Mutating a minibinder against Caenispirillum NapF

The target was the ferredoxin-type protein NapF from Caenispirillum.

Target sequence: MSGSPSLGRRRLLGLRKPDTPPPLRPPWAREDDIADRCTRCGDCLTACPEGILKVGTGGFPEVDFRNGSGECTFCGDCATACSKGVFAAPDPDSAATPPFAALVSIGASCLAEAGVMCQSCGDACPERAIRFALVRGGAPRPSLDLDACTACGACVSVCPADAIAIHPLEGAPA

Starting binder, an 80-residue miniprotein: EVVVRDLDGREVARLPRGERMLNTWYIRHQIRRAVRRNPELRRRPLTFEHAGRTYTLEFLRGNRIRLTVGDKTYEFRIAQ

Predicted starting complex, target first:
Amino acid sequence: MSGSPSLGRRRLLGLRKPDTPPPLRPPWAREDDIADRCTRCGDCLTACPEGILKVGTGGFPEVDFRNGSGECTFCGDCATACSKGVFAAPDPDSAATPPFAALVSIGASCLAEAGVMCQSCGDACPERAIRFALVRGGAPRPSLDLDACTACGACVSVCPADAIAIHPLEGAPA
Amino acid sequence: EVVVRDLDGREVARLPRGERMLNTWYIRHQIRRAVRRNPELRRRPLTFEHAGRTYTLEFLRGNRIRLTVGDKTYEFRIAQ
Repeated sequence: MSGSPSLGRRRLLGLRKPDTPPPLRPPWAREDDIADRCTRCGDCLTACPEGILKVGTGGFPEVDFRNGSGECTFCGDCATACSKGVFAAPDPDSAATPPFAALVSIGASCLAEAGVMCQSCGDACPERAIRFALVRGGAPRPSLDLDACTACGACVSVCPADAIAIHPLEGAPA
Repeated sequence: EVVVRDLDGREVARLPRGERMLNTWYIRHQIRRAVRRNPELRRRPLTFEHAGRTYTLEFLRGNRIRLTVGDKTYEFRIAQ
């Protein structure tokens, strides 16, 4: 009846690491190539015209949508600046490779979910991917259209309750 | 900067992108930002030149955008 020792060991190791979601990498960066090829040179950070990249855990690049302009424009300058093969090269004529394989979530601290009128994220979204549905007896609640959302981050810094998070999908393709 | 024009040749927007690589995700993002500021841009096709190529944007029914560059056409579904 005792649990698996390997499962218990993983839980203990997870408790030694932050329990936070993994960081979001720059657009088109492949997580495996970060680990295998990134030299921590910072060239991608310097190249980002929006100023949204930071030095993260272990010296590796991370996105912080509270920096700079607060959004990714998908210019690809970070990918172009990397000489180490960390990024999928964006094809100028192709829409096939999404910049992020990401999960966008609106958490419980959302003012609209608590019945307070707030539409800041919808107003900021260039894609109009956030719609506000009438609910009985409450403020309109945000609903995210995942097909329209690009995970650009424009909604993150405008949220007064810091309720919006963008993080990678686990097992996202390279 | 890339100058975006309507069918009459009038400048209606600019993309802050000089000689650097241009990709469909960047174009989508910047045009959607411009349309949020000026919804009238949706009423007719837009065009711009970059690196010797002509790009044409058409706003379709069903909240879709068609991007044409050379012989290639891309369509994007948008919310609203």

All structures and binding outcomes here are computed predictions, and none was tested by experiment.

Design 1. R28Q changed a residue in the binder's first helix, where Arg28 formed a salt bridge with the target's Glu127 and a hydrogen bond to the backbone of Ala148. Relative to the starting design, which served as the first reference, the mutation was predicted to be neutral for binding. Gln28 made no lasting contact, while the backbone of the binder's Gln80 gained a hydrogen bond to the target's Arg128, which may have offset the loss. The reference stayed the same.

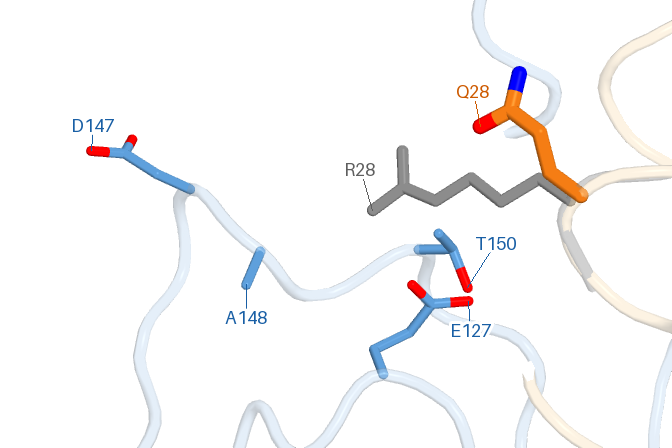
R28Q near the target's Glu127, Ala148 and Thr150, with the old side chain in gray, the new one in orange and target residues in blue. Here and below, any dashes link polar atoms that lie close in one sampled model; some don't hold up in repeat predictions, and the text doesn't count them.

Design 2. T24Q replaced the threonine at the start of that helix, which hydrogen-bonded to the backbone of the target's Ser94. The variant was the weaker binder in the prediction and was set aside. Gln24 only grazed the target's loop from Pro92 to Ala95, and the binder's Trp25 lost contact with the target's Thr97. A longer, more flexible side chain probably fitted less well against this loop.

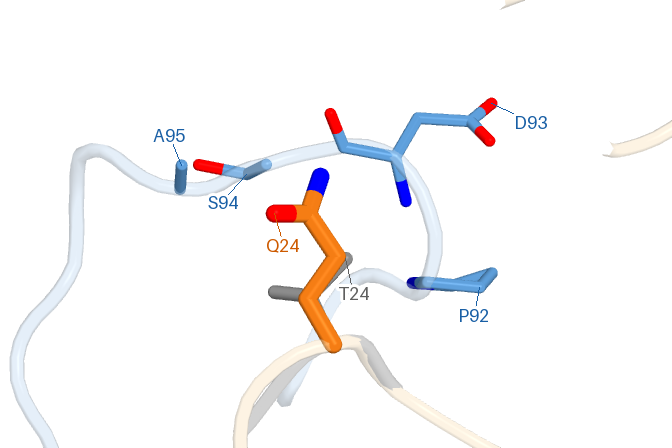
T24Q beside the target's Pro92, Asp93, Ser94 and Ala95.

Design 3. R77E reversed a charge on the binder's sixth strand, where Arg77 had no persistent contact with the target. In silico, affinity declined relative to the reference, and the mutation was dropped. Glu77 made no contact either, although the binder's Arg36 came away from the target's Pro126. The contacts offer little explanation, but added negative charge may be unwelcome near such an acidic target surface.

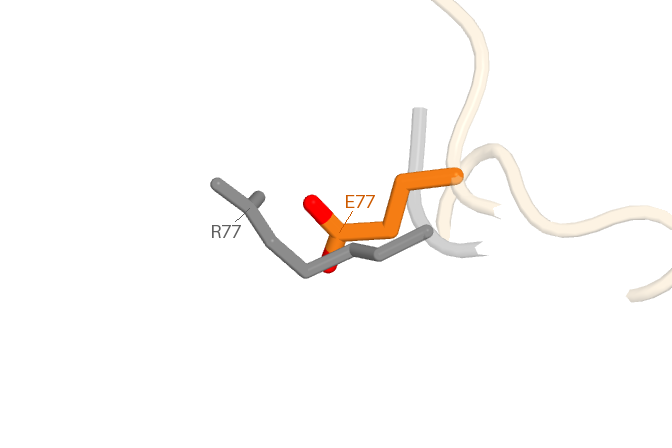
R77E, with the old binder laid onto the new pose and no target residue close enough to draw.

Design 4. G18P put proline in a binder loop, at a glycine that did not engage the target. With it, the binder was predicted to hold the target more loosely, so glycine stayed. Pro18 also remained clear of the target, but the neighboring Arg17 lost its hydrogen bond to the backbone of the target's Cys75, and the binder's Trp25 lost the target's Thr97. Proline allows far fewer backbone shapes than glycine and may have distorted the loop.

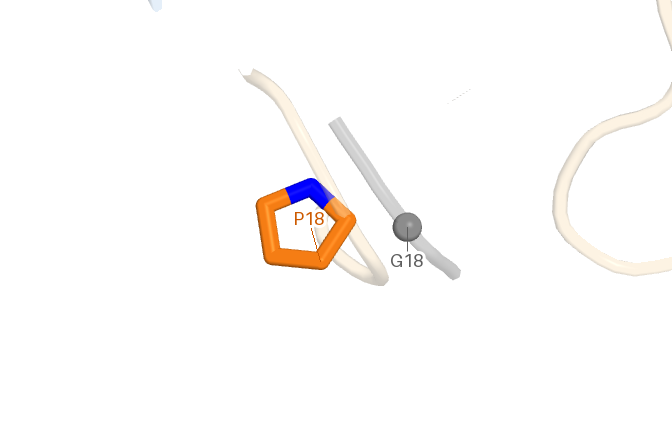
G18P, with no target residue near enough to be shown.

Design 5. R28T returned to the binder arginine that bonded to the target's Glu127 and Ala148. The mutation was predicted to be detrimental to binding and was not kept. Thr28 did not engage the target, and the binder's Arg36 lost its contact with the target's Pro126. Since glutamine had given up the same bonds at no apparent cost, their loss alone could not explain this. Threonine's branched side chain, which suits helices less well, may have contributed.

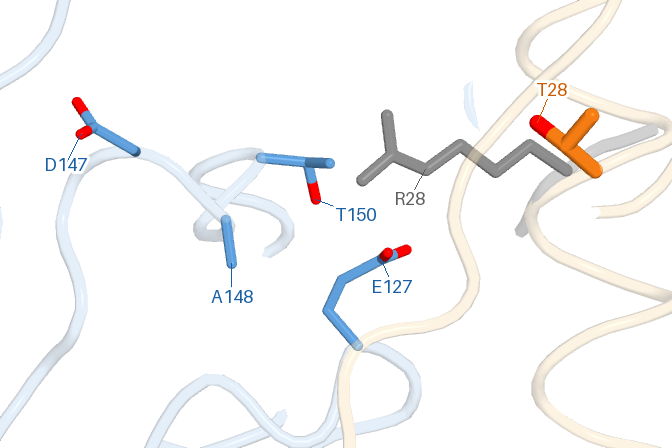
R28T with the target's Glu127, Asp147, Ala148 and Thr150.

Design 6. L22T altered a binder loop residue just ahead of the first helix, where Leu22 only brushed the target's Pro92. The variant came out as the weaker binder in the model and was discarded. Thr22 lay lightly against the target's Asp91 and Pro92. The binder's Arg20 gained contact with the target's Cys75, but its Arg17 and Asn23 lost their hydrogen bonds to that cysteine's backbone, and its Arg33 left the target's Pro126. Leucine may have helped position the loop for its neighbors.

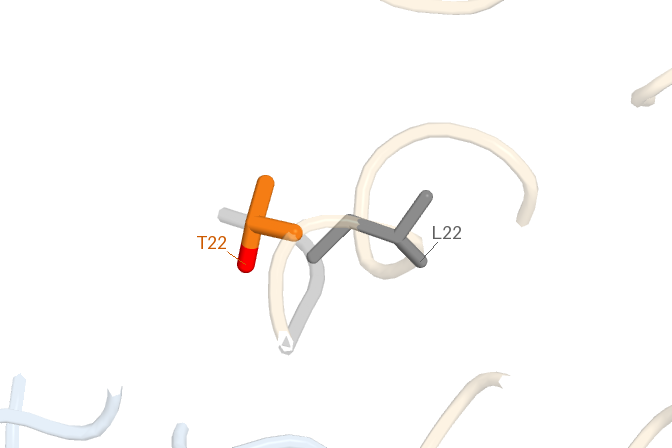
L22T, with no target residue within drawing distance.

Design 7. K72H changed the binder's sixth strand, where Lys72 rested against the target's Asp93 and formed a salt bridge with it. Computed affinity fell far below that of the reference, and lysine was retained. His72 had no stable contact. The binder's Trp25 lost the target's Thr97, while its Gln80 gained a backbone hydrogen bond to the target's Arg131. Histidine, shorter and mostly uncharged, was probably a poor partner for the aspartate.

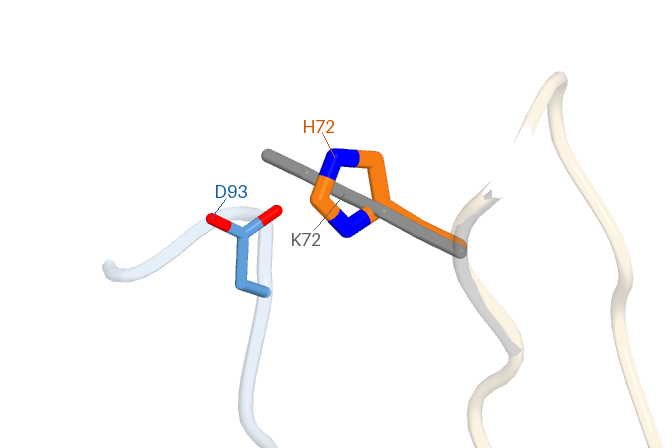
K72H and the target's Asp93, with the old binder laid onto the new pose.

Design 8. T24D placed an acid where the binder's Thr24 hydrogen-bonded to the backbone of the target's Ser94. With this mutation, the binder was expected to bind far more loosely, and the reference was unchanged. The model could not place the binder reliably, so no new contacts could be read. One plausible cause was repulsion from the target's Asp91 and Asp93, both in the loop facing this position.

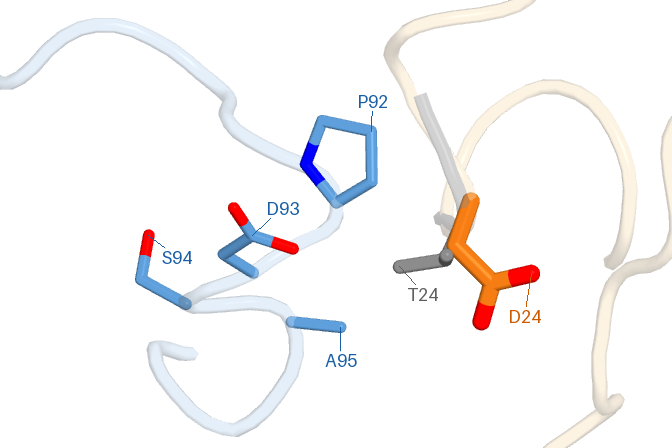
T24D with the target's loop from Pro92 to Ala95.

Design 9. Y74T shrank a residue on the binder's sixth strand. Tyr74 had lain against the target's Asp93 and Ser94 and hydrogen-bonded to the Asp93 backbone. The mutation was predicted to benefit binding, and this design became the reference. Thr74 kept a hydrogen bond to the same backbone. The binder's Thr24 gained a backbone-to-backbone hydrogen bond with the target's Pro92 and contact with Asp93, while the binder's Trp25 reached the target's Ala95. Removing the bulky ring probably let the target loop settle closer to the helix.

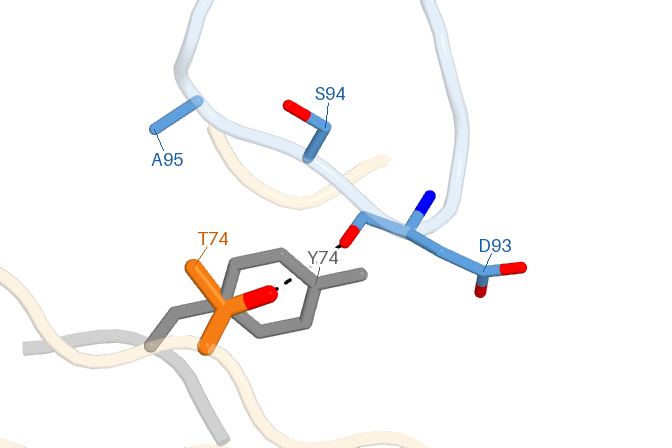
Y74T beside the target's Asp93, Ser94 and Ala95.

Design 10. R20Y and A79Q changed two binder loop residues. Arg20 formed a salt bridge with the target's Asp77, while Ala79 only skimmed the target's Glu127, Arg128 and Ala148. Built from the new reference, the variant was predicted to be a much weaker binder, and neither mutation was kept. Tyr20 lay against the target's Asp77 and Thr80 without the charge pairing, and Gln79 remained peripheral. Contacts also shifted along the binder's helix, where Thr24 lost the target's Asp93 and Arg33 lost its bond to the target's Ala124. The missing salt bridge was a plausible cause, but neither mutation was tested alone.

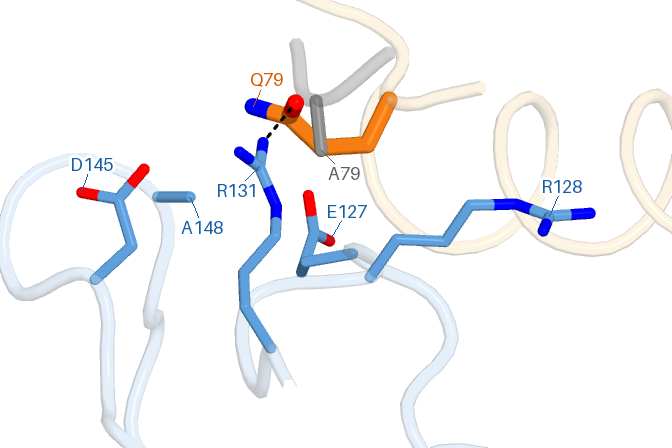
A79Q near the target's Glu127, Arg128, Arg131, Asp145 and Ala148, with the old binder laid onto the new pose.

Design 11. R17Y and L22A both fell in the binder's loop region ahead of the helix. Arg17 touched the target's Cys75, hydrogen-bonded to its backbone and formed a salt bridge with Asp77, whereas Leu22 just brushed the target's Pro92. In silico, affinity dropped sharply, and the pair was rejected. Tyr17 did not engage the target, and Ala22 stayed marginal. The binder's Thr24 lost its recently gained contacts with the target's Pro92 and Asp93. Either mutation could have been responsible, though replacing Leu22 had already proved costly in design 6.

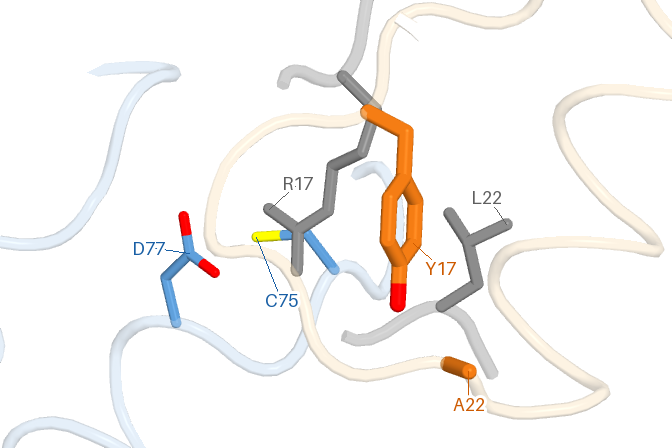
R17Y and L22A, shown with the target's Cys75 and Asp77.

Design 12. R32Q removed a charge from the binder's first helix. Arg32 lay against the target's Pro126 and Glu127, holding the glutamate through a salt bridge and a hydrogen bond to its backbone. With the mutation, the binder was predicted to bind more tightly, and it became the reference, now carrying Y74T and R32Q. Gln32 still touched both residues and hydrogen-bonded to Glu127. The binder's Thr74 gained contact with the target's Ala95, although its Thr24 lost the backbone bond to the target's Pro92. In the starting design, Arg32 had sat close to the target's Arg128, so a neutral amide may have eased repulsion while preserving the fit.

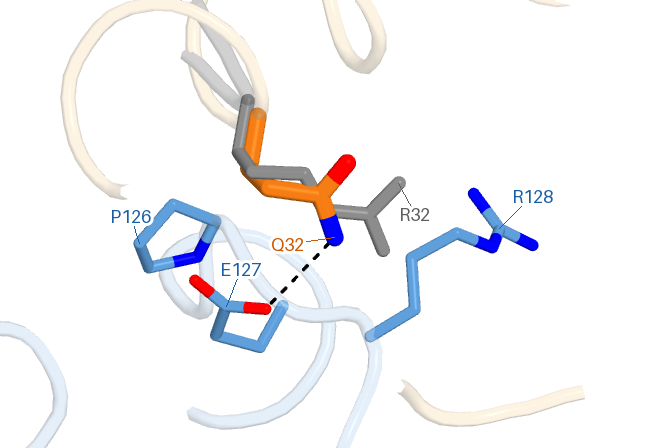
R32Q beside the target's Pro126, Glu127 and Arg128.

Design 13. I78G removed a side chain near the binder's C-terminus, where Ile78 made only glancing contact with the target's Glu127 and Ala148. The mutation was predicted to be roughly neutral and was not carried forward. Gly78 formed a backbone-to-backbone hydrogen bond with the target's Asp147, and the binder's Thr24 formed one with the target's Asp91. However, the binder's Arg53 lost its salt bridge to the target's Asp93, and its Gln80 lost the bond to the target's Arg131. Gains and losses seem to have balanced.

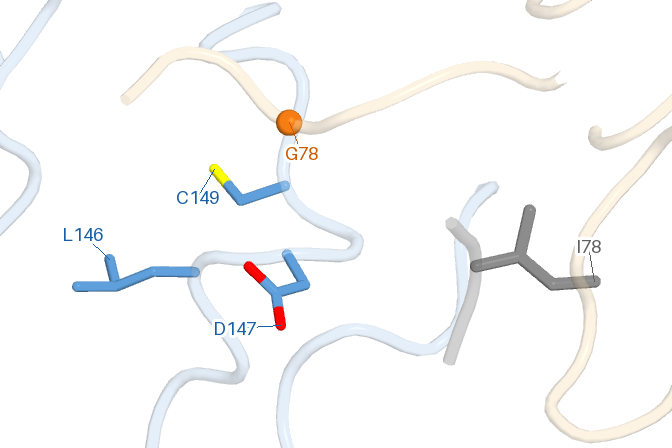
I78G near the target's Leu146, Asp147 and Cys149, with the old binder laid onto the new pose.

Design 14. R28K exchanged one positive side chain for another. In the reference, the binder's Arg28 bonded to the target's Glu127 and Ala148 and also touched Thr150. The variant was a far weaker binder in the prediction, so arginine stayed. Lys28 kept only the salt bridge to Glu127. Despite some gains elsewhere, the binder's Arg17 lost its bonds to the target's Cys75 and Asp77, and its Thr24 lost the target's Asp93. Charge alone was apparently insufficient. As glutamine had been tolerated in the starting design, the local contacts did not fully explain so large a drop.

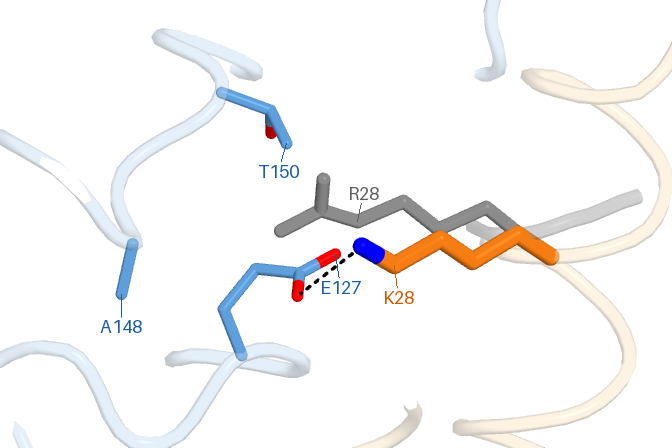
R28K with the target's Glu127, Ala148 and Thr150.

Design 15. R17I and T24V made two binder positions hydrophobic. Arg17 bonded to the target's Cys75 and Asp77, while Thr24 touched the target's Asp93 and Ser94 and hydrogen-bonded to the Ser94 backbone. Computed affinity improved over the reference, and both mutations were carried forward. Ile17 did not engage the target, though the binder's Arg20 gained contact with the target's Cys75. Val24 nestled against the target's Asp93, Ser94 and Ala95 and formed a backbone-to-backbone hydrogen bond with Asp91. The binder's Asn23 and Arg53 lost their bonds to the target's Cys75 and Asp93, respectively. Valine resembles threonine in shape, so compact size may matter more here than a hydroxyl, but neither mutation could be credited alone. Arg17's contacts were evidently dispensable in this combination.

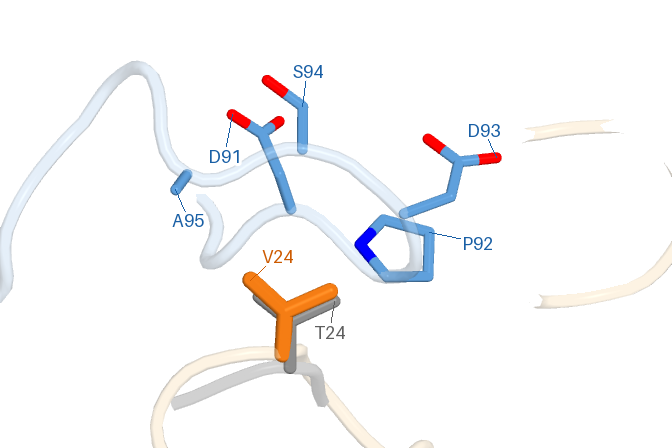
T24V against the target's loop from Asp91 to Ala95.

Design 16. R28H and R33L replaced two arginines in the binder's first helix. Arg28 engaged the target's Glu127, Ala148 and Thr150. Arg33 formed a salt bridge with the target's Glu71, hydrogen-bonded to the Ala124 backbone and touched Pro126. With both mutations, the binder was predicted to bind much more loosely, and the reference stood. His28 kept only a hydrogen bond to Glu127, and Leu33 only the contact with Pro126. The binder's Arg36 also lost its hold on the target's Gly122 and Arg128. Giving up both salt bridges probably loosened the helix, though each mutation's share was unknown.

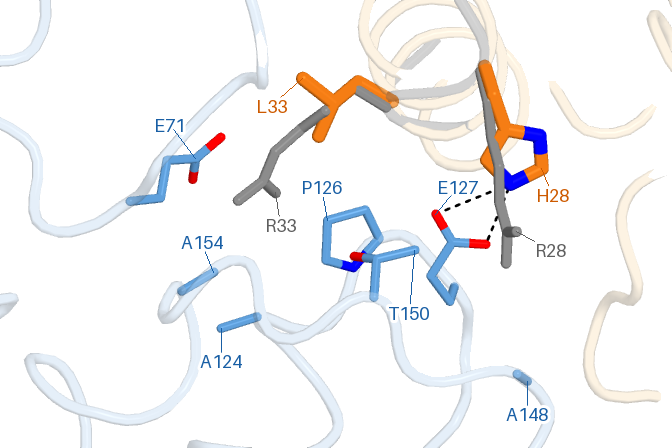
R28H and R33L with the target's Glu71, Ala124, Pro126, Glu127, Ala148 and Thr150.

Design 17. V24K and W25L changed adjacent residues at the start of the binder's helix. Val24 fitted against the target's loop from Asp91 to Ala95, and Trp25 sat among the target's Trp28, Phe74, Ala95, Pro98 and Pro99. The pair was predicted to be strongly detrimental to binding and was discarded. No dependable model of the complex emerged. Lysine may have been too long for position 24, and leucine too small to fill the tryptophan's hydrophobic site, but the effects could not be separated.

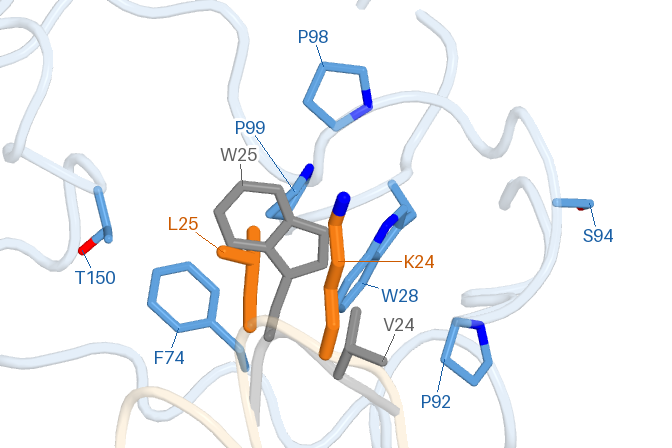
V24K and W25L among the target's Trp28, Phe74, Pro92, Ser94, Pro98 and Pro99.

The best design overall was design 15, which carried R17I, T24V, R32Q and Y74T. It had a confidently modelled interface and was predicted to bind far better than the starting design.

Final binder: EVVVRDLDGREVARLPIGERMLNVWYIRHQIQRAVRRNPELRRRPLTFEHAGRTYTLEFLRGNRIRLTVGDKTTEFRIAQ

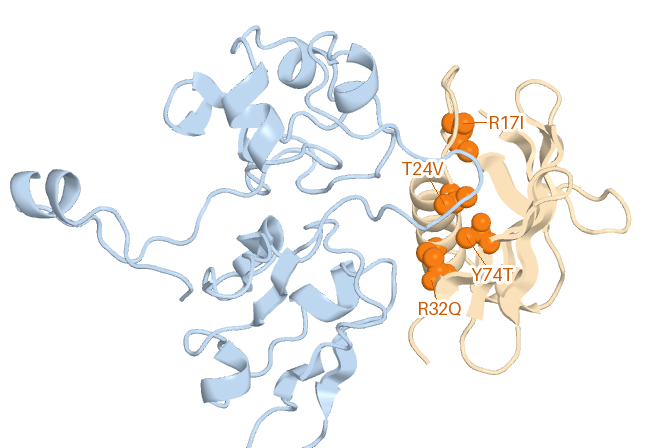
The final complex, with the target in pale blue, the binder in pale orange and the side chains that differ from the start as orange spheres.

Against this target, the predictions favor a helix laid across several target loops. At the helix's start, binder position 25 appears to need a large aromatic for the site around the target's Trp28, Phe74, Pro98 and Pro99, with the binder's Tyr26 and His29 covering the target's Thr73 and Phe74. Further along, the models favor arginine at 28 facing the target's Glu127, and neutral glutamine at 32 near Glu127 and Arg128. They also retain arginine at binder positions 20, 33 and 36, which reach the target's Asp77, Glu71 and the backbone of Gly122 and Cys125, respectively, although these were never changed alone.

Beside the target's loop from Asp91 to Ala95, the predictions favor compact side chains, namely valine or threonine at binder position 24 and threonine at 74, with lysine at 72 next to the target's Asp93. They argue against long or acidic residues at 24, threonine or lysine at 28, histidine at 72 and glutamate at 77, where the final binder's arginine pairs with the target's Asp145. They also favor leaving the binder's Gly18 and Leu22 in place, even though both have little or no direct contact with the target.